Tuning an antibody Fv against Caldivirga ATPase V

The binder covered a patch of ATPase V from Caldivirga made of one face of a helix, a neighbouring strand and the loop between them. The helix displayed both basic and acidic side chains, while the strand offered a tyrosine and a valine for nonpolar contact. Nothing was measured at the bench: all structures and outcomes here came from computational prediction.

Target sequence: MRVVILGDEDTVNAFRLIGFEGYVTDAKSIIPRIKELMAMDDVAAILVTSNISSAAGQEFVNLRTRVRKPLILEVPSIGGAGYSEVNYMAILRSVLGL

Starting Fv: VH: QVQLQESGPGLVKPSETLSLTCTVSGFSISGFTWHWVRQAPGKGLEWLGVIFGDGDTDYNTPFTSRLTISVDTSKNQFSLKLSSVTAADTAVYYCARKQFGVKYHWGQGTLVTVSS VL: EIVLTQSPDFQSVTPKEKVTITCRASQSISAELHWYQQKPDQSPKLLIKHTTELASGIPSRFSGSGSGTDFTLTINSLEAEDAATYYCQQHYAYPITFGQGTKLEIK

The predicted pose of the binder on its target:
Amino acid sequence: MRVVILGDEDTVNAFRLIGFEGYVTDAKSIIPRIKELMAMDDVAAILVTSNISSAAGQEFVNLRTRVRKPLILEVPSIGGAGYSEVNYMAILRSVLGL
Amino acid sequence: QVQLQESGPGLVKPSETLSLTCTVSGFSISGFTWHWVRQAPGKGLEWLGVIFGDGDTDYNTPFTSRLTISVDTSKNQFSLKLSSVTAADTAVYYCARKQFGVKYHWGQGTLVTVSS
Amino acid sequence: EIVLTQSPDFQSVTPKEKVTITCRASQSISAELHWYQQKPDQSPKLLIKHTTELASGIPSRFSGSGSGTDFTLTINSLEAEDAATYYCQQHYAYPITFGQGTKLEIK
Repeated sequence: MRVVILGDEDTVNAFRLIGFEGYVTDAKSIIPRIKELMAMDDVAAILVTSNISSAAGQEFVNLRTRVRKPLILEVPSIGGAGYSEVNYMAILRSVLGL
Repeated sequence: QVQLQESGPGLVKPSETLSLTCTVSGFSISGFTWHWVRQAPGKGLEWLGVIFGDGDTDYNTPFTSRLTISVDTSKNQFSLKLSSVTAADTAVYYCARKQFGVKYHWGQGTLVTVSS
Repeated sequence: EIVLTQSPDFQSVTPKEKVTITCRASQSISAELHWYQQKPDQSPKLLIKHTTELASGIPSRFSGSGSGTDFTLTINSLEAEDAATYYCQQHYAYPITFGQGTKLEIK
């Protein structure tokens, strides 16, 4: 089962450096990119960086509310409020059930 | 193994509707994401659009008024309709399933010629 | 929409030589640039994903580099079977777009 991050370049690249699968995109494309990953049966969670999810607005909220799996979570963007390496590890531990 | 096969008329008259079907074998089409791409003779690849598992579509900008992509789950097929065709729509048309984030599984392609 | 411009459009190349193909994006796409090979009457074949990652089964003579707006595909010792048309493709954003293609022929 895979965990995939979508979002801004800086945050996604940081996750990719520590071994995560990720794709950089913008707010206009985030919803269709999420839908592509939802069509894959081996994706357990999709992490979306907070600057991209905020810019996508209500459409992101609506999608997240109606989708039971995969799990769709927001993570703080680098330089945004709430970022820290500890926060990312705690979120990852929660997603993996550790 | 997933296999995709395009089918439809090879010749379409100008101003009519080009209609193609992609038949999917070895895999249920329901709930997945499907793409159409074309290539005019001697030209490059052009992405036309996608249909997502929830039935929503996203079309390349030049085609938004003329293109319809749809799914028929009872036949395990998805389809392309392109209205008001001209000679510029002559191309090899590919259907495709996107896999693992970046890789497409392509059909074999079918040539459609728009000519009187 | 993100326009990808390849250079050159065509190149005639001697076997064993190094070949370089470039792709320039109209805006930054980070590393979300992929390379495809297409031989006559065949579907496109993925060579490189995410700028530098070789696809399964692709020979190590192929490599990719770049980021942002400027990307390069390199074939370090051209073989006869490498005669094909090469496309860059981005999926940073919808609509998905391809470069116009670079045709390689053997001298």

Numbering runs sequentially along each chain and follows no antibody scheme. Binder residues are marked VH or VL, and all others belong to the target. At the start, VH lay against target P32, K35, E36 and A39 on the helix, while VL reached from that helix across to Y23 and V24 on the strand.

Step 1 tried VH D54Q + VL E32Y + VL H91Y. VH D54 had formed salt bridges with target K35 and R66, VL E32 had lain against Y23 and V24, and VL H91 had hydrogen bonded to R33 and E36. Predicted engagement of the target waned sharply. The pose shifted, VH Q54 found no lasting partner, VL Y91 kept only its backbone bond to R33, and VH D56 lost its salt bridge to K35. Losing so many polar pairings probably hurt, though no single mutation could be blamed.

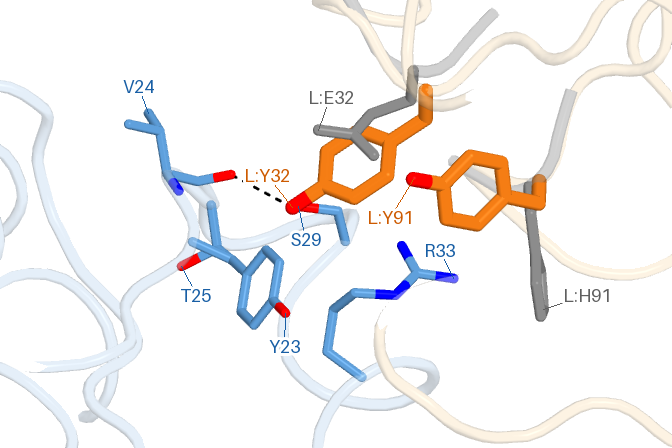
VL E32Y + VL H91Y near target Y23, V24 and R33, with the old binder laid onto the new pose; in close-ups, old side chains are gray, new ones orange and target residues blue. Throughout, dashed lines are the polar contacts of just the one model drawn; the description keeps to bonds found in a majority of the models.

Step 2 made VH F52I + VH D56E, again in the starting design. The phenylalanine had rested on target P32, K35 and E36, and the aspartate had paired with K35. This variant's affinity probably sank below the running best. VH E56 kept the salt bridge, but VH I52 reached only K35, and VH D54 lost hold of that lysine. The smaller isoleucine may have covered the helix less well, or the longer acid may have competed with its neighbour.

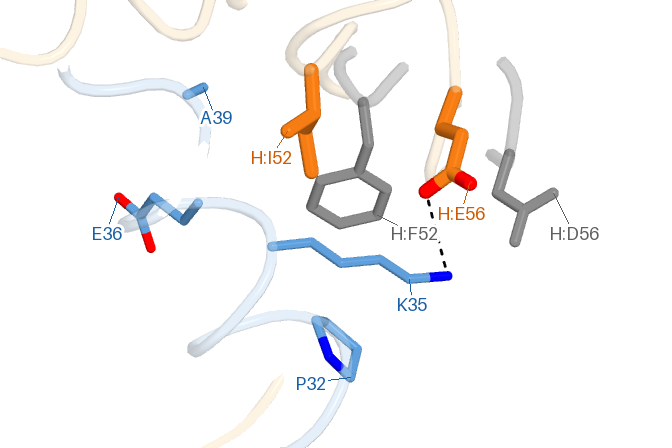
VH F52I + VH D56E beside target P32, K35, E36 and A39.

Step 3 introduced VH T33V, where threonine had only grazed target K35, E36 and A39. The mutation was predicted to be beneficial for binding, and the variant became the running best. Valine grazed the same residues, so the contacts did not explain the gain. Because it replaces a hydroxyl with a methyl at nearly the same size, it may have been easier to shield from water.

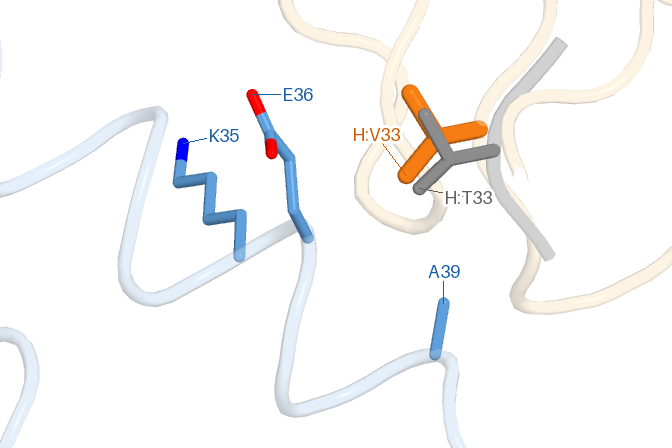
VH T33V facing target K35, E36 and A39.

Step 4 added VL T51A at a position with no stable contact with the target. Afterwards, computed affinity was about the same, and the mutation was not kept. The alanine also stayed clear of the target, which probably explained the indifference.

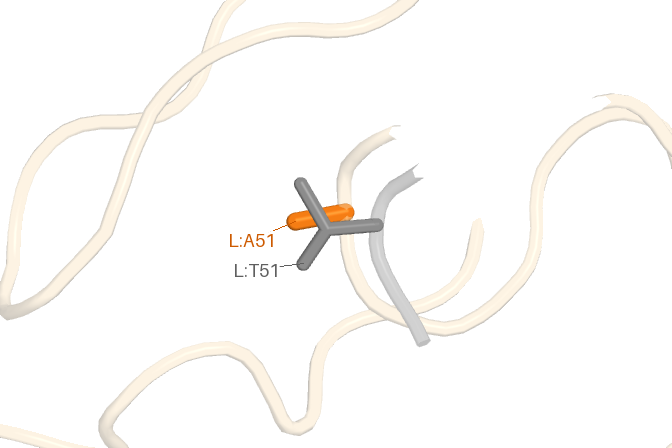
VL T51A, with no target residue near enough to draw.

Step 5 tested VL S30P + VL H91A. The serine had hydrogen bonded to target E9 and touched V24, while the histidine had bonded to R33 and E36. Modelled engagement fell steeply, and the pair was dropped. The variant could not be placed reliably, so its contacts were unknown. Neither new side chain can form hydrogen bonds, and proline also restricts the backbone; either effect could have mattered.

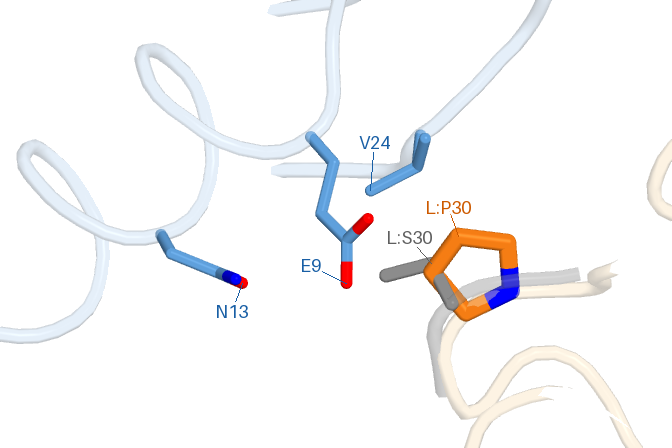
VL S30P near target E9, N13 and V24.

Step 6 combined VL S30I + VL E32D. The serine had contacted target E9 and V24, and the glutamate had lain along Y23 and V24, bonding to the V24 backbone. Affinity probably sank far below the running best. No dependable pose emerged. A branched, nonpolar residue may have suited the space beside E9 poorly, but this step did not separate the two mutations.

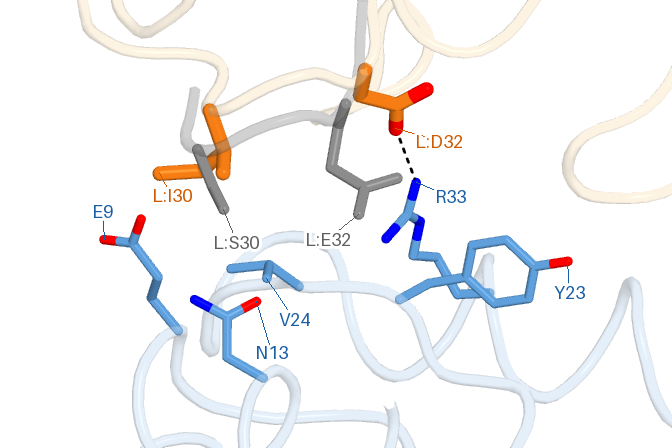
VL S30I + VL E32D with target E9, Y23, V24 and R33.

Step 7 made VH V33Y + VL Y92H + VL A93R. VL Y92 had covered target V24, T25 and D26, whereas VH V33 had merely brushed the helix and VL A93 had brushed D26 and S29. The set was predicted to be highly detrimental to binding and was discarded. The pose was uncertain. Crowding was one possible cause, since two small residues close to the target had become large ones.

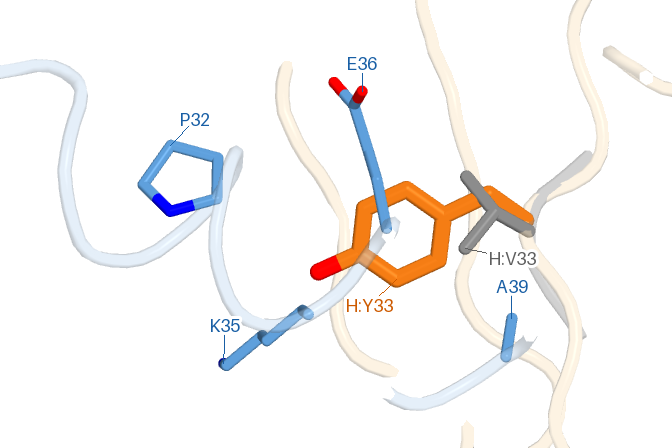
VH V33Y near target P32, K35, E36 and A39, with the variant laid onto the earlier design's pose.

Step 8 tried VH V33D + VL H91D. Both old residues had been near target E36, the valine skimming it and the histidine bonding to it and to R33. After these mutations, expected affinity was far lower, so neither was kept. VL D91 gained a salt bridge to R33 but put a negative charge beside E36, and VH D33 also sat near that glutamate. VL E32 paired with R33 and lost its bond to V24, while VL S30 let go of E9. Repulsion around E36 plausibly outweighed the new salt bridges.

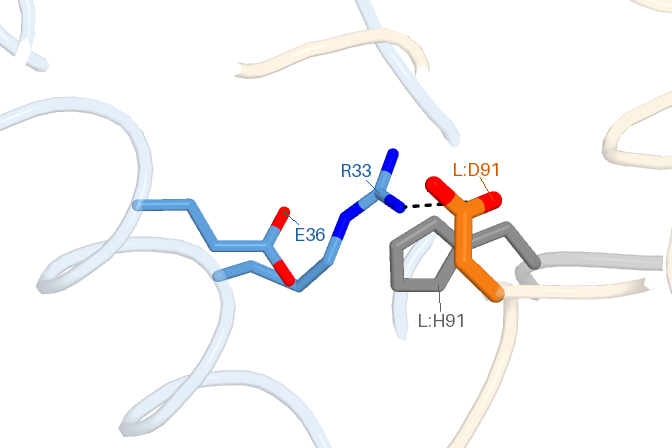
VL H91D beside target R33 and E36.

Step 9 introduced VL Y92F, removing the hydroxyl from a ring that had rested on target V24, T25 and D26. Predicted engagement persisted essentially unchanged, and the running best kept its tyrosine. Phenylalanine preserved the packing and the backbone hydrogen bond to T25, although VH F100 lost touch with M40. The hydroxyl seemed to contribute little.

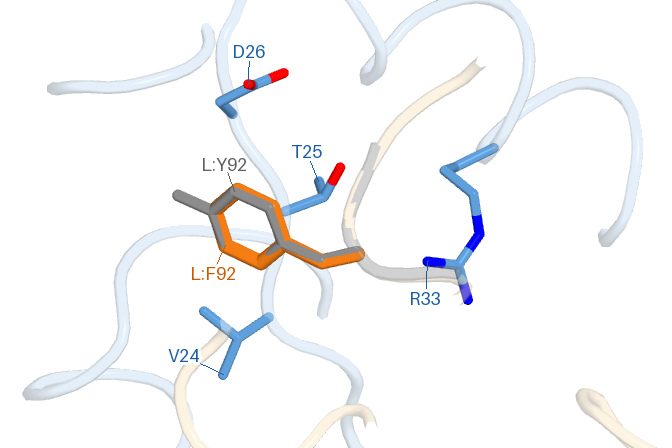
VL Y92F with target V24, T25, D26 and R33.

Step 10 tested VL A31R + VL E32D + VL A55V. Neither alanine had held a steady contact, while the glutamate had engaged target Y23 and V24. Affinity probably rose above the running best, and all three mutations were carried forward. VL R31 lay against R16 and Y23 and bonded to the G22 backbone, despite sharing a positive charge with R16. VL D32 formed a salt bridge with R33, VL V55 remained out of contact, and VL S30 lost E9. A reasonable reading was that arginine took over the strand while aspartate secured the helix, though neither was tested alone. VL E32D had also appeared in step 6, so that loss could not be pinned on the aspartate by itself.

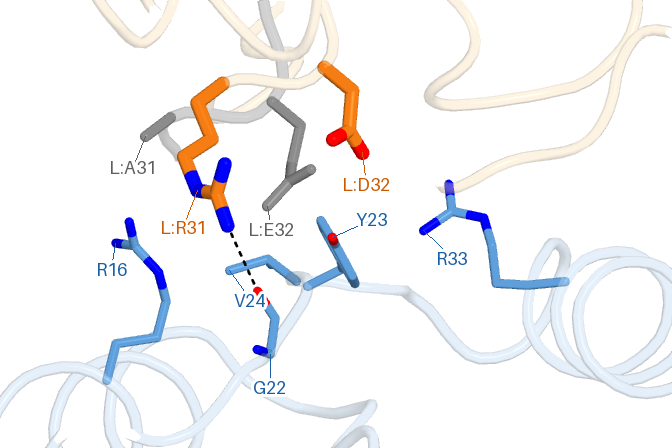
VL A31R + VL E32D among target R16, G22, Y23, V24 and R33.

Step 11 made VH D54Y + VL Y92Q. The aspartate had bridged target K35 and R66, and the tyrosine by now touched V24 and bonded through its backbone to R33. The pair was predicted to be strongly detrimental and was set aside. There was no trustworthy pose to inspect. As in step 1, removing an acid from between two basic residues was a likely cost, and losing the VL ring may have added to it.

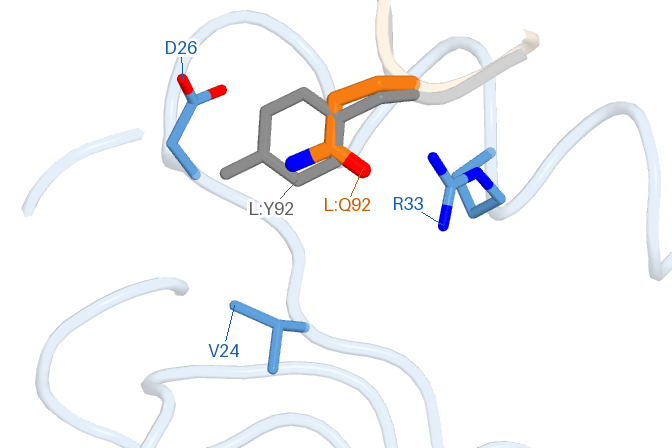
VL Y92Q near target V24, D26 and R33, with the variant laid onto the earlier design's pose.

Step 12 combined VH F52Y + VH F100S + VL Y92W. VH F52 had contacted target P32 and K35, VH F100 had nestled among Y23, R33, E36 and L37, and VL Y92 had leaned on V24. Afterwards, computed affinity was far lower than for the running best. The binder's placement was unresolved. Serine probably could not fill the space between strand and helix, and the two enlarged aromatics may also have fitted badly.

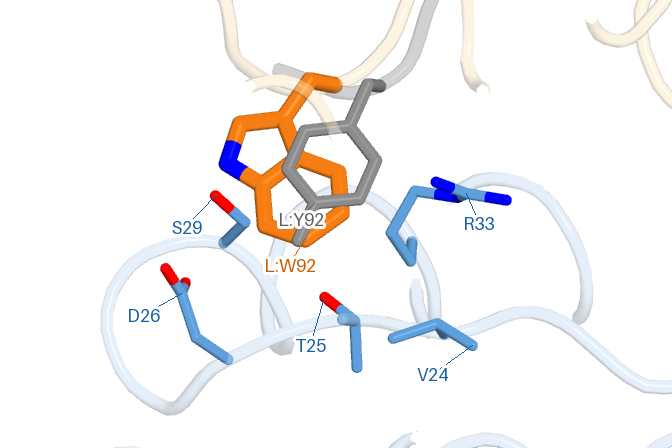
VL Y92W with target V24, T25, D26, S29 and R33.

Step 13 tried VH F100Y + VL Y94K. The phenylalanine had spanned target Y23 and the helix, while the tyrosine had rested on P32 and hydrogen bonded to E36. Engagement waned greatly in the prediction, and the running best stood. No pose was convincing. Lysine might in principle pair with E36, but it lacks a flat ring to cover P32; burying the new VH hydroxyl was another possible penalty.

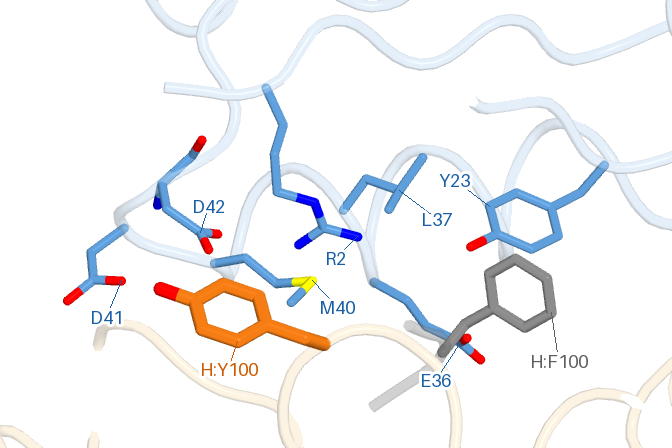
VH F100Y near target Y23, E36, L37 and M40, with the variant laid onto the earlier design's pose.

Step 14 introduced VH V33Y + VH G101I + VL R31Y. The valine had skimmed the helix, the glycine had lacked a consistent partner, and the arginine had contacted target R16, G22 and Y23. Affinity probably dropped far below the running best. Without a reliable pose, the cause stayed open. VH V33Y had also featured in step 7, hinting at limited room there, but both times it came with other mutations.

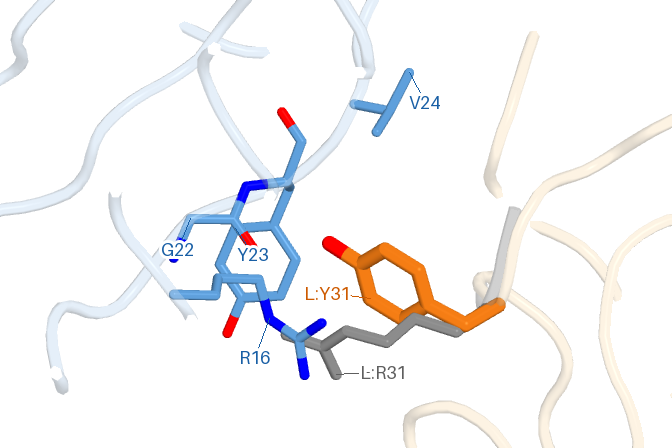
VL R31Y near target R16, G22, Y23 and V24, with the variant laid onto the earlier design's pose.

Step 15 tested VL S30K + VL Y92M + VL A93L. The serine and tyrosine had both touched target V24, and the alanine had just reached S29. These mutations were predicted to be very harmful to binding and were not retained. New contacts could not be assigned. Putting long, flexible side chains at two positions against V24 may have loosened the fit to the strand.

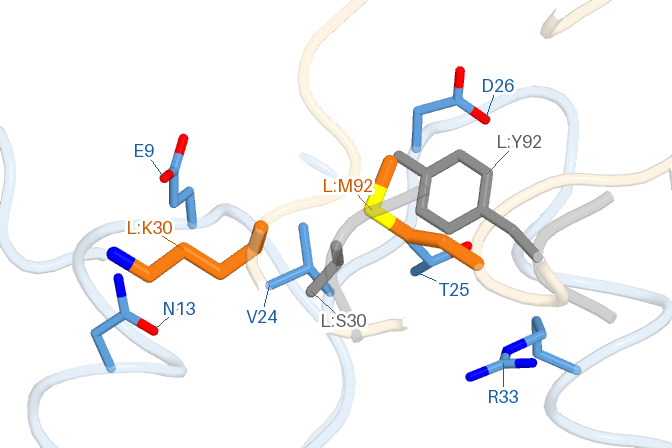
VL S30K + VL Y92M with target E9, V24, T25, D26 and R33.

Step 16 made VL Y92F + VL A93H. The tyrosine had contacted target V24 and R33, while the alanine had made only glancing contact with S29. After this pair, predicted affinity was higher, giving a new running best. VL F92 kept the tyrosine's contacts, and VL H93 reached the target loop, hydrogen bonding to D26 and lying against D26 and K28. Since VL Y92F alone had been neutral, albeit in an earlier design, the histidine was the likelier source of the gain.

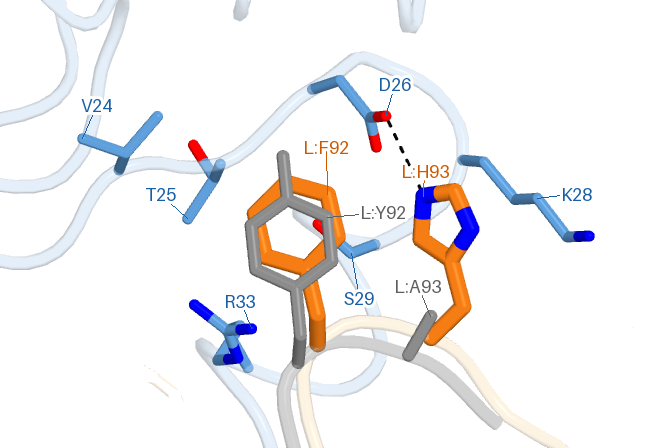
VL Y92F + VL A93H beside target V24, D26, K28, S29 and R33.

Step 17 tried VH S28P + VH F100L. The serine had made no lasting contact, and the phenylalanine had sat against target Y23 and R33. Modelled engagement persisted at about the same level, so the pair was not adopted. VH L100 kept both partners and added E36 and L37, but VH F32 left A39, VL F92 left V24, and VL H91 lost its backbone bond to R33. Gains in one place appeared to be offset elsewhere.

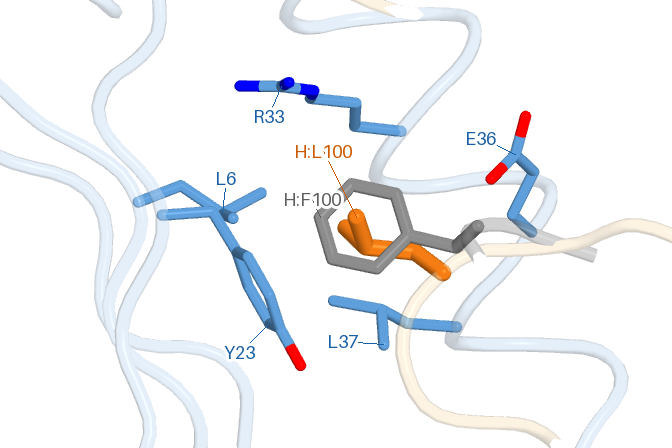
VH F100L among target L6, Y23, R33, E36 and L37.

The best design overall came from step 16 and carried VH T33V + VL A31R + VL E32D + VL A55V + VL Y92F + VL A93H. It was predicted to bind far better than the starting Fv, and its interface was modelled with confidence.

Final Fv: VH: QVQLQESGPGLVKPSETLSLTCTVSGFSISGFVWHWVRQAPGKGLEWLGVIFGDGDTDYNTPFTSRLTISVDTSKNQFSLKLSSVTAADTAVYYCARKQFGVKYHWGQGTLVTVSS VL: EIVLTQSPDFQSVTPKEKVTITCRASQSISRDLHWYQQKPDQSPKLLIKHTTELVSGIPSRFSGSGSGTDFTLTINSLEAEDAATYYCQQHFHYPITFGQGTKLEIK

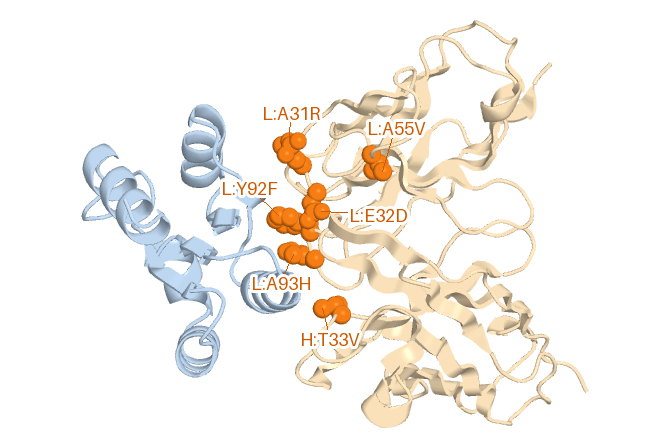
The whole final complex, with the target pale blue, the binder pale orange and side chains that differ from the start as orange spheres.

For this target, the predictions favored acids facing the basic residues: VH D54 and VH D56 at K35, with VH D54 also reaching R66, and VL D32 at R33. Target E36 was best served by hydrogen bonds from VL H91 and VL Y94. Around these, the favored design placed aromatic rings, with VH F32 on A39, VH F52 and VL Y94 on P32, VL H50 on Y23, and phenylalanine or tyrosine at VL 92 on V24. It also had a small nonpolar residue at VH 33, a sizeable hydrophobic one at VH 100, arginine at VL 31, and histidine at VL 93 reaching D26 and K28.

The predictions disfavored variants that removed the acid at VH 54, brought acids near target E36, put tyrosine at VH 33, replaced VL S30 or VL H91, or gave up the rings at VH 52, VL 92 or VL 94. Each of those cautions came from combined mutations, so none was established alone. The predicted gains came from keeping the charge pairs and aromatic core while refining the residues around them.